User: The target is a beta-hydroxyacyl-ACP dehydratase from Bacteroidales: MNREQIMQVLPHRAPMLLVDSIEPQPDGSVLACYTVPEKPFFCEGHFPGNPIVPGVILCEMMAQSCCMLFADAFKENLLVYRSMDQVKFRAEVHPCDTCEIHARLVEHKGSVYMCDVNLSVEGKRCAQGRITLAAVPR

The starting design is an 84-residue minibinder: GRFFFLKLFYALKKIFDKLFGYGFDFDIDIELSINFTFLADEDGVSVFRVDVEITKKNGEKRYFTFLLLISDDSITVTLIEERN

This is the structural model for those sequences.
Amino acid sequence: MNREQIMQVLPHRAPMLLVDSIEPQPDGSVLACYTVPEKPFFCEGHFPGNPIVPGVILCEMMAQSCCMLFADAFKENLLVYRSMDQVKFRAEVHPCDTCEIHARLVEHKGSVYMCDVNLSVEGKRCAQGRITLAAVPR
Amino acid sequence: GRFFFLKLFYALKKIFDKLFGYGFDFDIDIELSINFTFLADEDGVSVFRVDVEITKKNGEKRYFTFLLLISDDSITVTLIEERN
């Protein structure tokens, strides 16, 4: 999926659409990619002379990357945060870095979707966690 | 509906900013868990309890409970309780 196709699933738009592509994998997981802009709004003041992508933005990137795992649910529902578990930030992400995000569905129970996610730059793990989303009607 | 998604992200950001102000830097190797519990919707204000667990590198845990209020016009986060 490209950005135009992703926008048919996710309600997010620039500058808060934090995913460039999502590709299904043979094992049923997804691989998402996002290249951080050269001057991203979320690095303004974070930090002067040393721009670093905030951890909350990495969490949002990982959450948006999960959308393809349950795209049919998005046709009639919005997905919102229910919980984040064991979130760990291992390395900094900088402007112009290309983030690779692996996401897989661990459990689907009723309207609740539990996903394992990780984010890497050039093979180095930068963030990981378990994100639980809830489907709510549009 | 699109505003509700955006408000949840900004609610999460406000929680992260509060935790950073208490000395937690999420650019370092620590572990974080957050749970959102819906409590009520009254007069266009959604009320959540937010429970946060932080595990430091040395294995010590810190716990925070916040009250989160979301309306069309505002998002507020208030610390209710902090525990070791």

How does it sit?

Reply: The binder's first helix lays F5, L8, F9, L12, K13 and F16 on a largely hydrophobic target patch around V56, V80 and Y81. Its first strand pairs with the target's R82 to V87 stretch through backbone hydrogen bonds, and its loop residue F26 rests on target F89. All structures here are computed, as is every verdict on whether a mutation helps, harms or preserves binding.

User: What happens with F to Q at position 5 and D to S at position 27?

Reply: The modelled interaction gets stronger, making this mutant the running best. F5 lies against target L79 and V80, whereas Q5 reaches P11 and H12 and hydrogen-bonds to the L79 backbone. S27 only grazes target F89. The new hydrogen bond is a plausible cause, though neither mutation is tested alone.

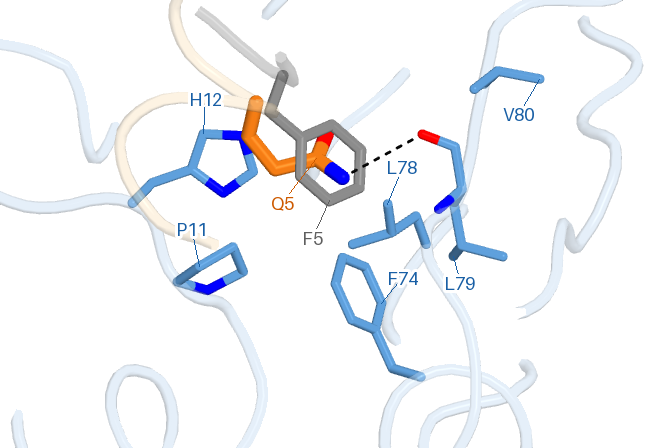
F to Q at position 5 near target P11, H12 and L79, with the old side chain gray, the new one orange and target residues blue. Here and below, any dashes link polar atoms that lie close in one sampled model; the text follows the consensus of the predictions, so the two can differ.

User: And F to L at position 9 with F to Y at position 16?

Reply: The predicted effect is strongly negative. F9 spans target M16, V56, I57 and E60, but the smaller leucine loses V56 and I57, probably leaving a gap. Y16 keeps the old contacts with target G55 and V56, though its hydroxyl could also carry a cost.

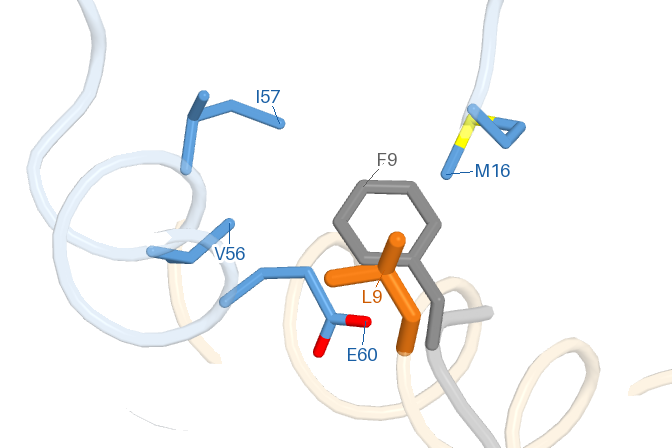
F to L at position 9, with target M16, V56, I57 and E60.

User: What about R to D at position 2, L to Y at 8, I to Q at 28 and D to M at 29?

Reply: The calculation disfavors them. Q28 gives up isoleucine's contacts with target R90 and A91, and M29 touches target F89 without the former backbone hydrogen bond. Those losses may outweigh removing R2's positive charge from beside target R13. Y8 still meets target V80.

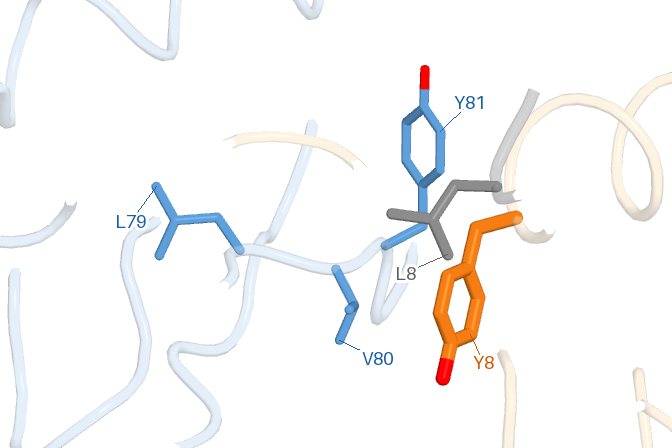
L to Y at position 8, with target L79, V80 and Y81.

User: How do L to R at position 8 and L to I at 12 fare?

Reply: The modelled interface deteriorates. R8 trades contact with target V80 for a salt bridge to E60 and a hydrogen bond to Y81, while I12 keeps leucine's partners. Burying a charge may cost more than those bonds repay, or the branched isoleucine may suit the helix less well.

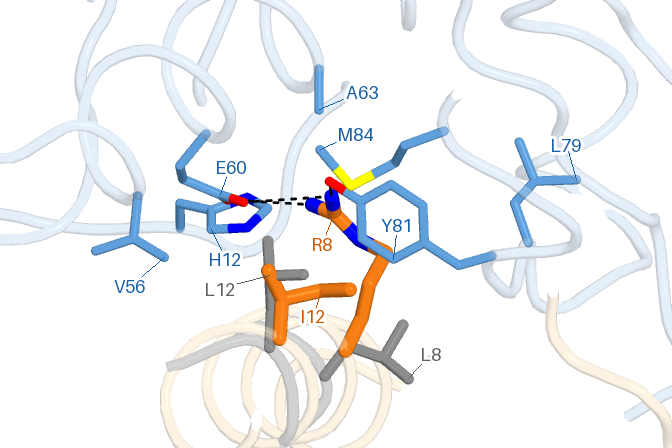
L to R at position 8 and L to I at 12, with target V56, E60, Y81 and M84.

User: Take L to F at position 8, I to V at 28, L to V at 32 and N to L at 35.

Reply: This mutant is predicted to stabilize the complex and becomes the running best. F8 covers target Y81 as well as V80, plausibly burying more nonpolar surface, and binder I34 gains contact with target M84. V28 and V32 preserve their predecessors' contacts, and L35 remains peripheral. Credit belongs to the group.

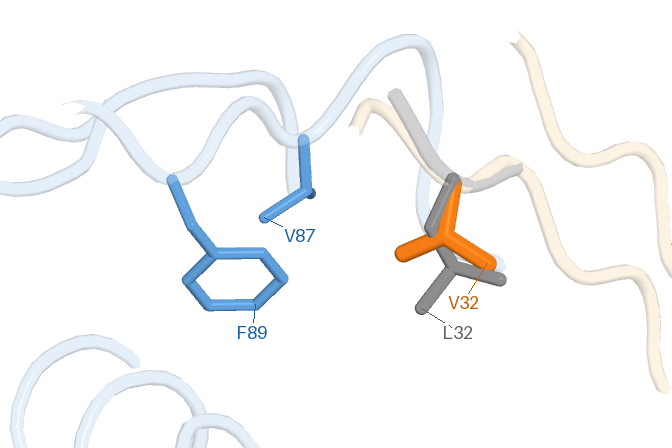
L to V at position 32, with target V87 and F89.

User: What of F to L at position 9, D to L at 25 and I to A at 30?

Reply: The modelled interaction gets much weaker. L9 again loses target V56 and I57. In the strand, binder positions 29 and 30 both lose their backbone hydrogen bonds to target F89, so helix and strand may each suffer. L25 hardly reaches the target.

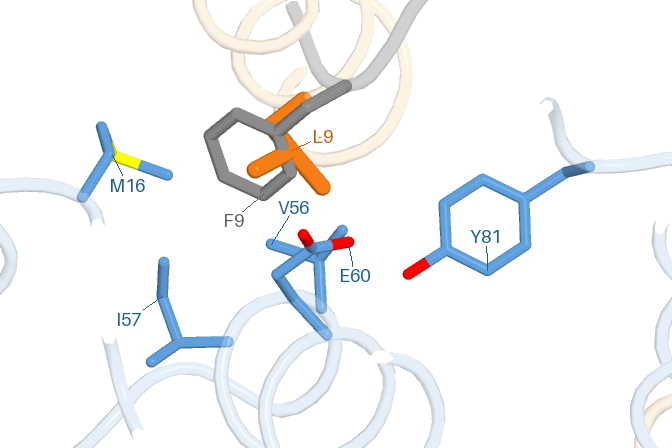
F to L at position 9, with target M16, V56, I57, E60 and Y81.

User: And F to M at position 26, D to G at 29 and I to V at 34?

Reply: The calculation favors this mutant, which is now the running best. The contacts do not explain why. M26 still rests on target F89, G29 keeps the backbone bond to it, and V34 keeps the backbone bond to target M84 while losing side-chain contact there.

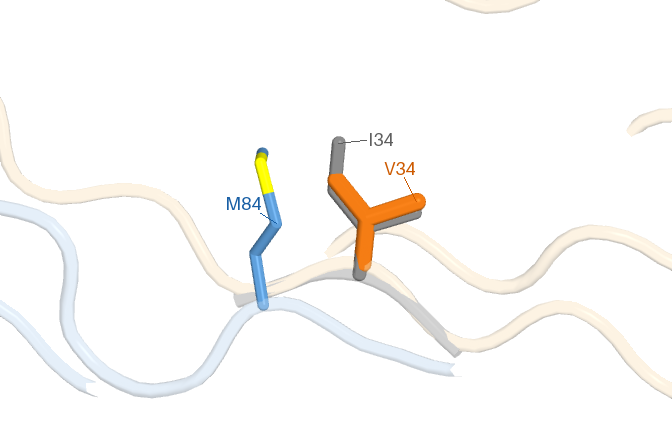
I to V at position 34, with target M84.

User: What does I to V at both positions 30 and 54 do?

Reply: The predicted binding is about the same, so the running best stays. V30, beta-branched like isoleucine, retains the backbone bond to target F89. Binder F16 replaces M26 against that ring, and position 54 has no lasting target contact.

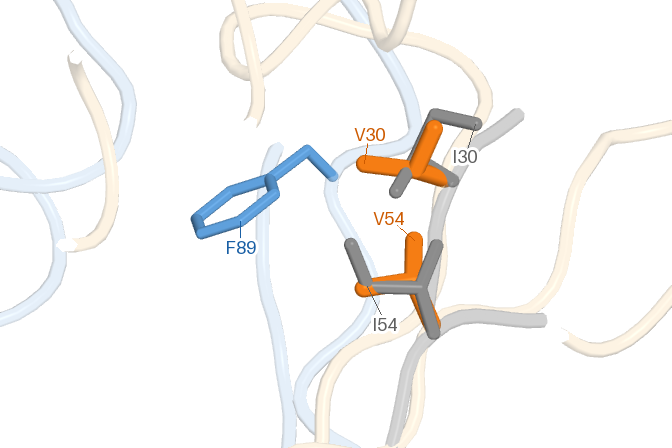
I to V at positions 30 and 54, with target F89.

User: How about F to N at position 20, E to V at 31, L to A at 35 and F to I at 36?

Reply: They are predicted to destabilize the complex. V31 adds contact with target K88, but I36 loses one hydrogen bond to target R82, N20 loses a faint touch on target F47, and binder Q5 slips from target P11. A35 stays peripheral. No single cause stands out.

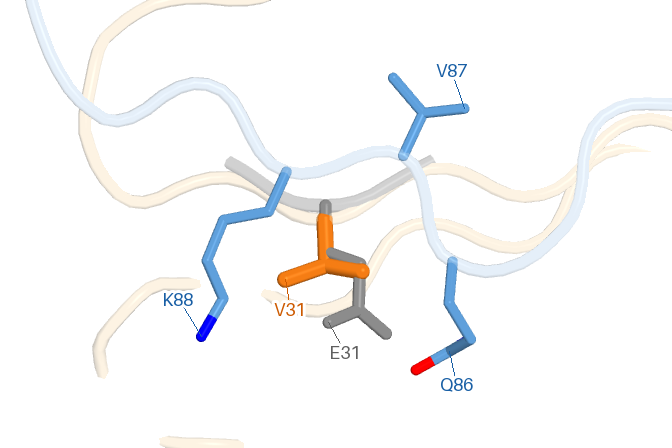
E to V at position 31, with target Q86, V87 and K88.

User: Consider G to D at position 1, F to Y at 4 and A to F at 40.

Reply: The modelled interaction holds roughly steady. Y4 keeps target V80 and exchanges L78 for V136, apparently an even trade. D1 only brushes target L78, and position 40 stays off the interface.

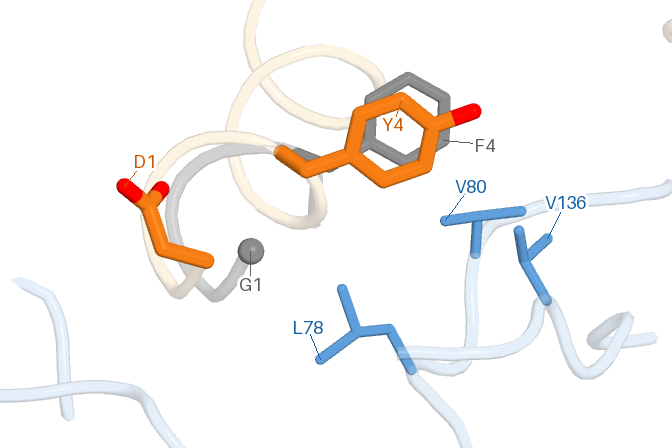
F to Y at position 4 and G to D at 1, with target L78, V80 and V136.

User: What follows from L to A at position 6, F to L at 16, V to A at 28 and I to F at 30?

Reply: The modelled interface deteriorates sharply. The short alanines lose their partners, target H12 and M16 for A6, and R90 and A91 for A28. Binder positions 29 and 30 lose their backbone bonds to target F89, perhaps because the bulky F30 displaces the strand. L16 still meets target V56.

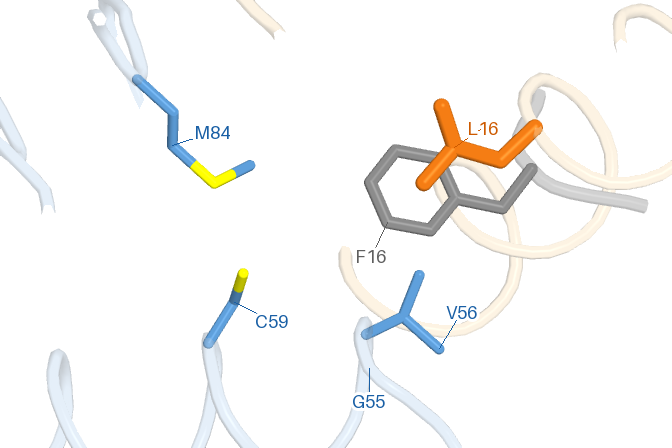
F to L at position 16, with target G55, V56, C59 and M84.

User: And R to Y at position 2, S to V at 27 and V to Y at 28?

Reply: The calculation strongly disfavors this mutant. Y28 keeps target R90 but loses A91, suggesting a poor fit for a large ring. V27 makes only glancing contacts. Y2 stays on target P11, though binder Q5 leaves it. These modest shifts do not fully explain the drop.

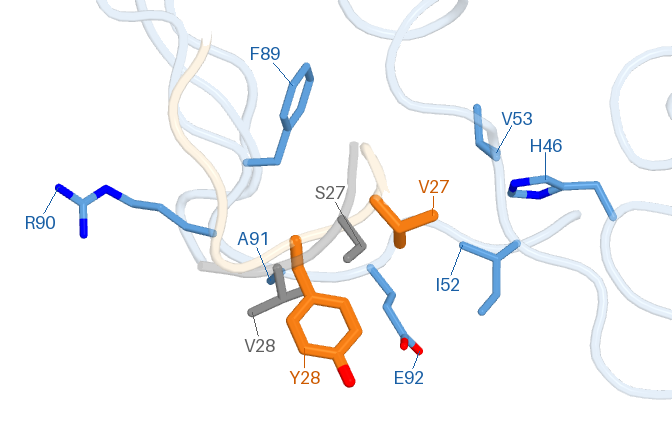
V to Y at position 28 and S to V at 27, with target H46, F89, R90 and A91.

User: What about R to F at position 2, L to Y at 12 and K to E at 13?

Reply: The predicted effect is severely negative, and the binder cannot be placed reliably, so there are no new contacts to read. L12 normally nestles among target V56, Y81 and M84, where tyrosine might be too large. Replacing both positive residues could also matter.

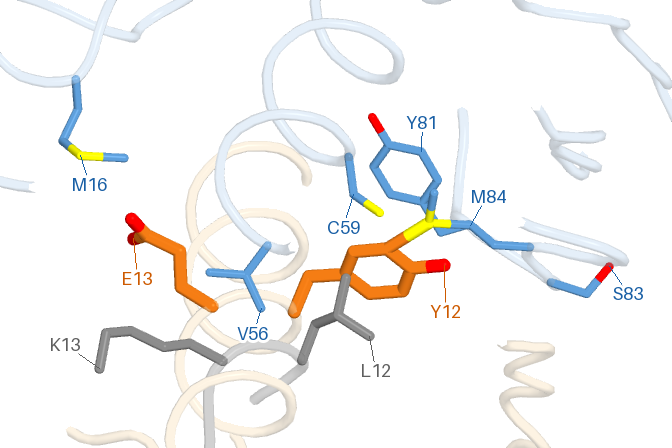
L to Y at position 12 and K to E at 13, with target V56, Y81 and M84.

User: How do K to V at position 13 and N to D at 58 compare?

Reply: The modelled interaction gets weaker. V13 touches target V56 just as lysine does, and loop position 58 stays clear of the target, so the contacts offer no explanation.

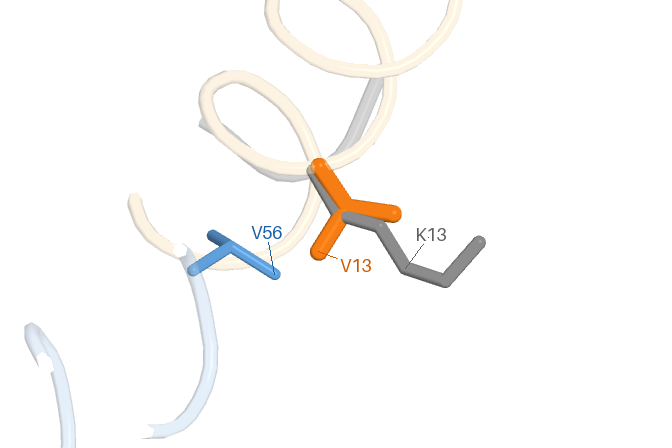
K to V at position 13, with target V56.

User: Take Q to V at position 5, K to M at 13 and L to Q at 35.

Reply: The calculation disfavors the combination. V5 keeps only target L78, losing P11 and L79, and its side chain cannot supply glutamine's hydrogen bond, a likely cost. M13 still meets target V56, and Q35 remains marginal.

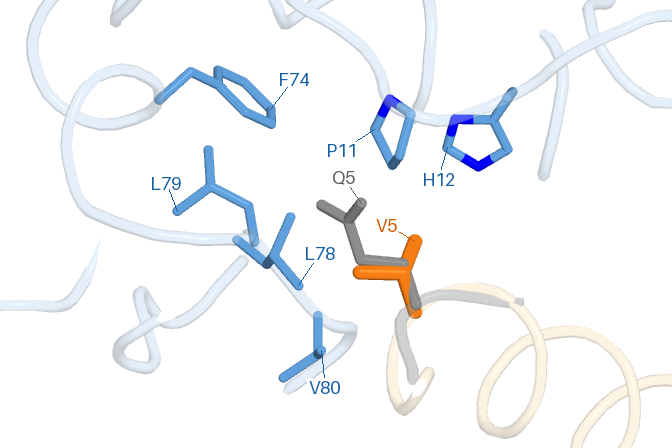
Q to V at position 5, with target P11, L78 and L79.

User: And R to K at position 2 with I to V at 30?

Reply: The predicted effect is neutral. K2 leaves target P11 but also escapes the like charge of target R13, changes that may cancel. V30 preserves the backbone bond to target F89.

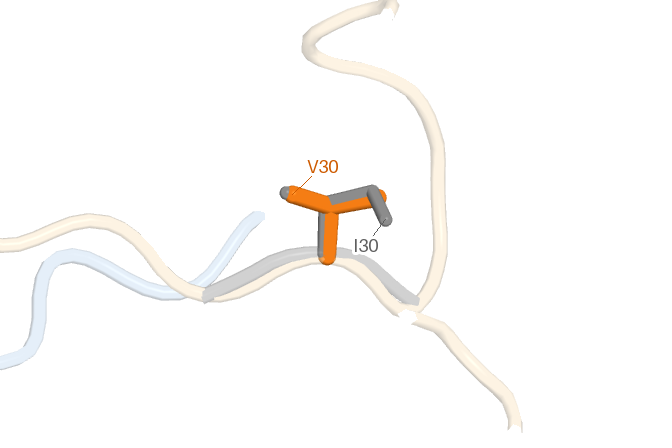
I to V at position 30, with no target residue near enough to draw.

User: What of F to Y at position 9, F to L at 20, I to V at 30 and F to L at 36?

Reply: The modelled interface is about as good as before. Y9 retains target M16, V56, I57 and E60, suggesting that an aromatic ring is what this site needs. V30 and L36 keep their backbone pairing, although L36 loses target Y81 and one hydrogen bond to R82. L20 is out of contact.

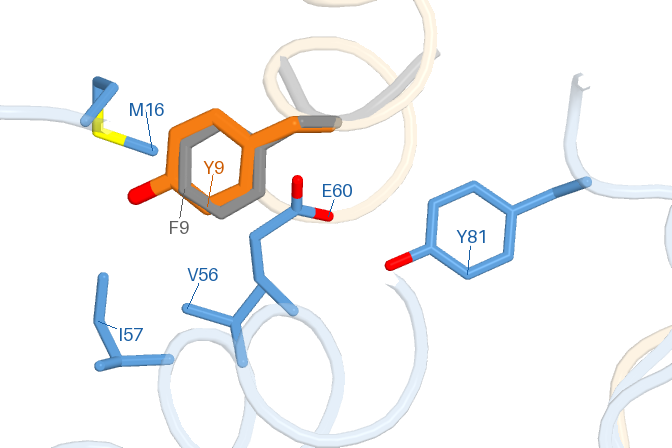
F to Y at position 9, with target M16, V56, I57 and E60.

User: And F to Y at position 4 with I to V at 30?

Reply: The calculation finds no real difference. Y4 lies on target L78 and V80 as phenylalanine does, and V30 again holds the backbone bond to target F89.

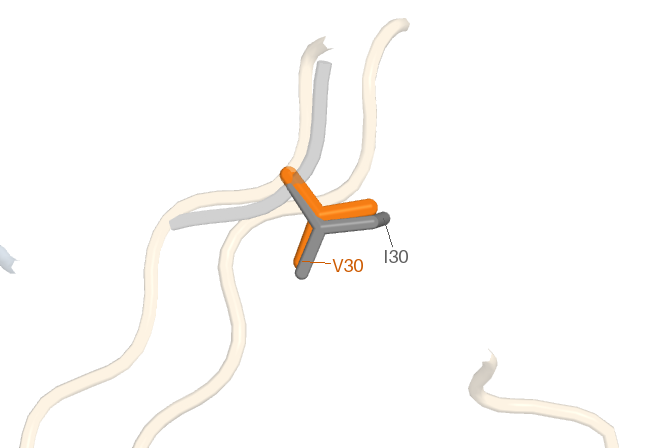
I to V at position 30, with no target residue near enough to draw.

User: Which design is best overall?

Reply: It carries Q5, F8, M26, S27, V28, G29, V32, V34 and L35, has a confidently modelled interface, and is predicted to bind far better than the start: GRFFQLKFFYALKKIFDKLFGYGFDMSVGIEVSVLFTFLADEDGVSVFRVDVEITKKNGEKRYFTFLLLISDDSITVTLIEERN

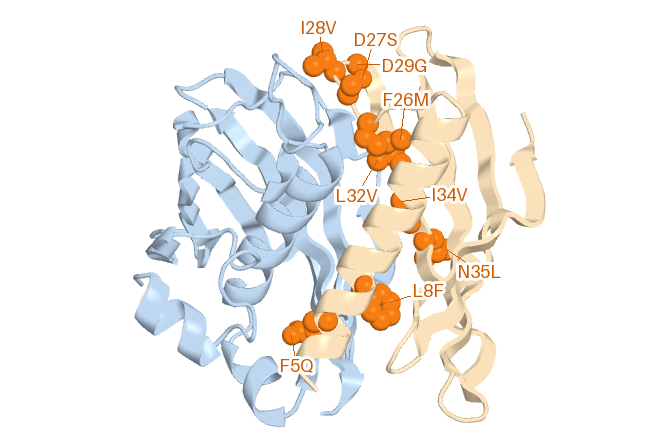
The final complex, target pale blue and binder pale orange, with side chains that differ from the start as orange spheres.

User: What does this target want from a binder?

Reply: The predictions favor a helix on the hydrophobic patch and a strand paired along target R82 to F89, though side-chain preferences are inferred from grouped mutations.

On the binder's helix, they favor F or Y at 9 to span target M16, V56, I57 and E60, glutamine at 5 to hydrogen-bond to the target's L79 backbone, and phenylalanine at 8 over target V80 and Y81. L6, L12, K13 and F16 are best kept, while position 4 accepts F or Y.

In the binder's loop and strand, they favor V or I at 28 against target R90 and A91, and I or V at 30, with positions 29, 30, 32, 34 and 36 supplying the backbone pairing.

The calculation disfavors mutants with leucine at 9, arginine at 8, tyrosine at 12, alanine, glutamine or tyrosine at 28, and alanine or phenylalanine at 30.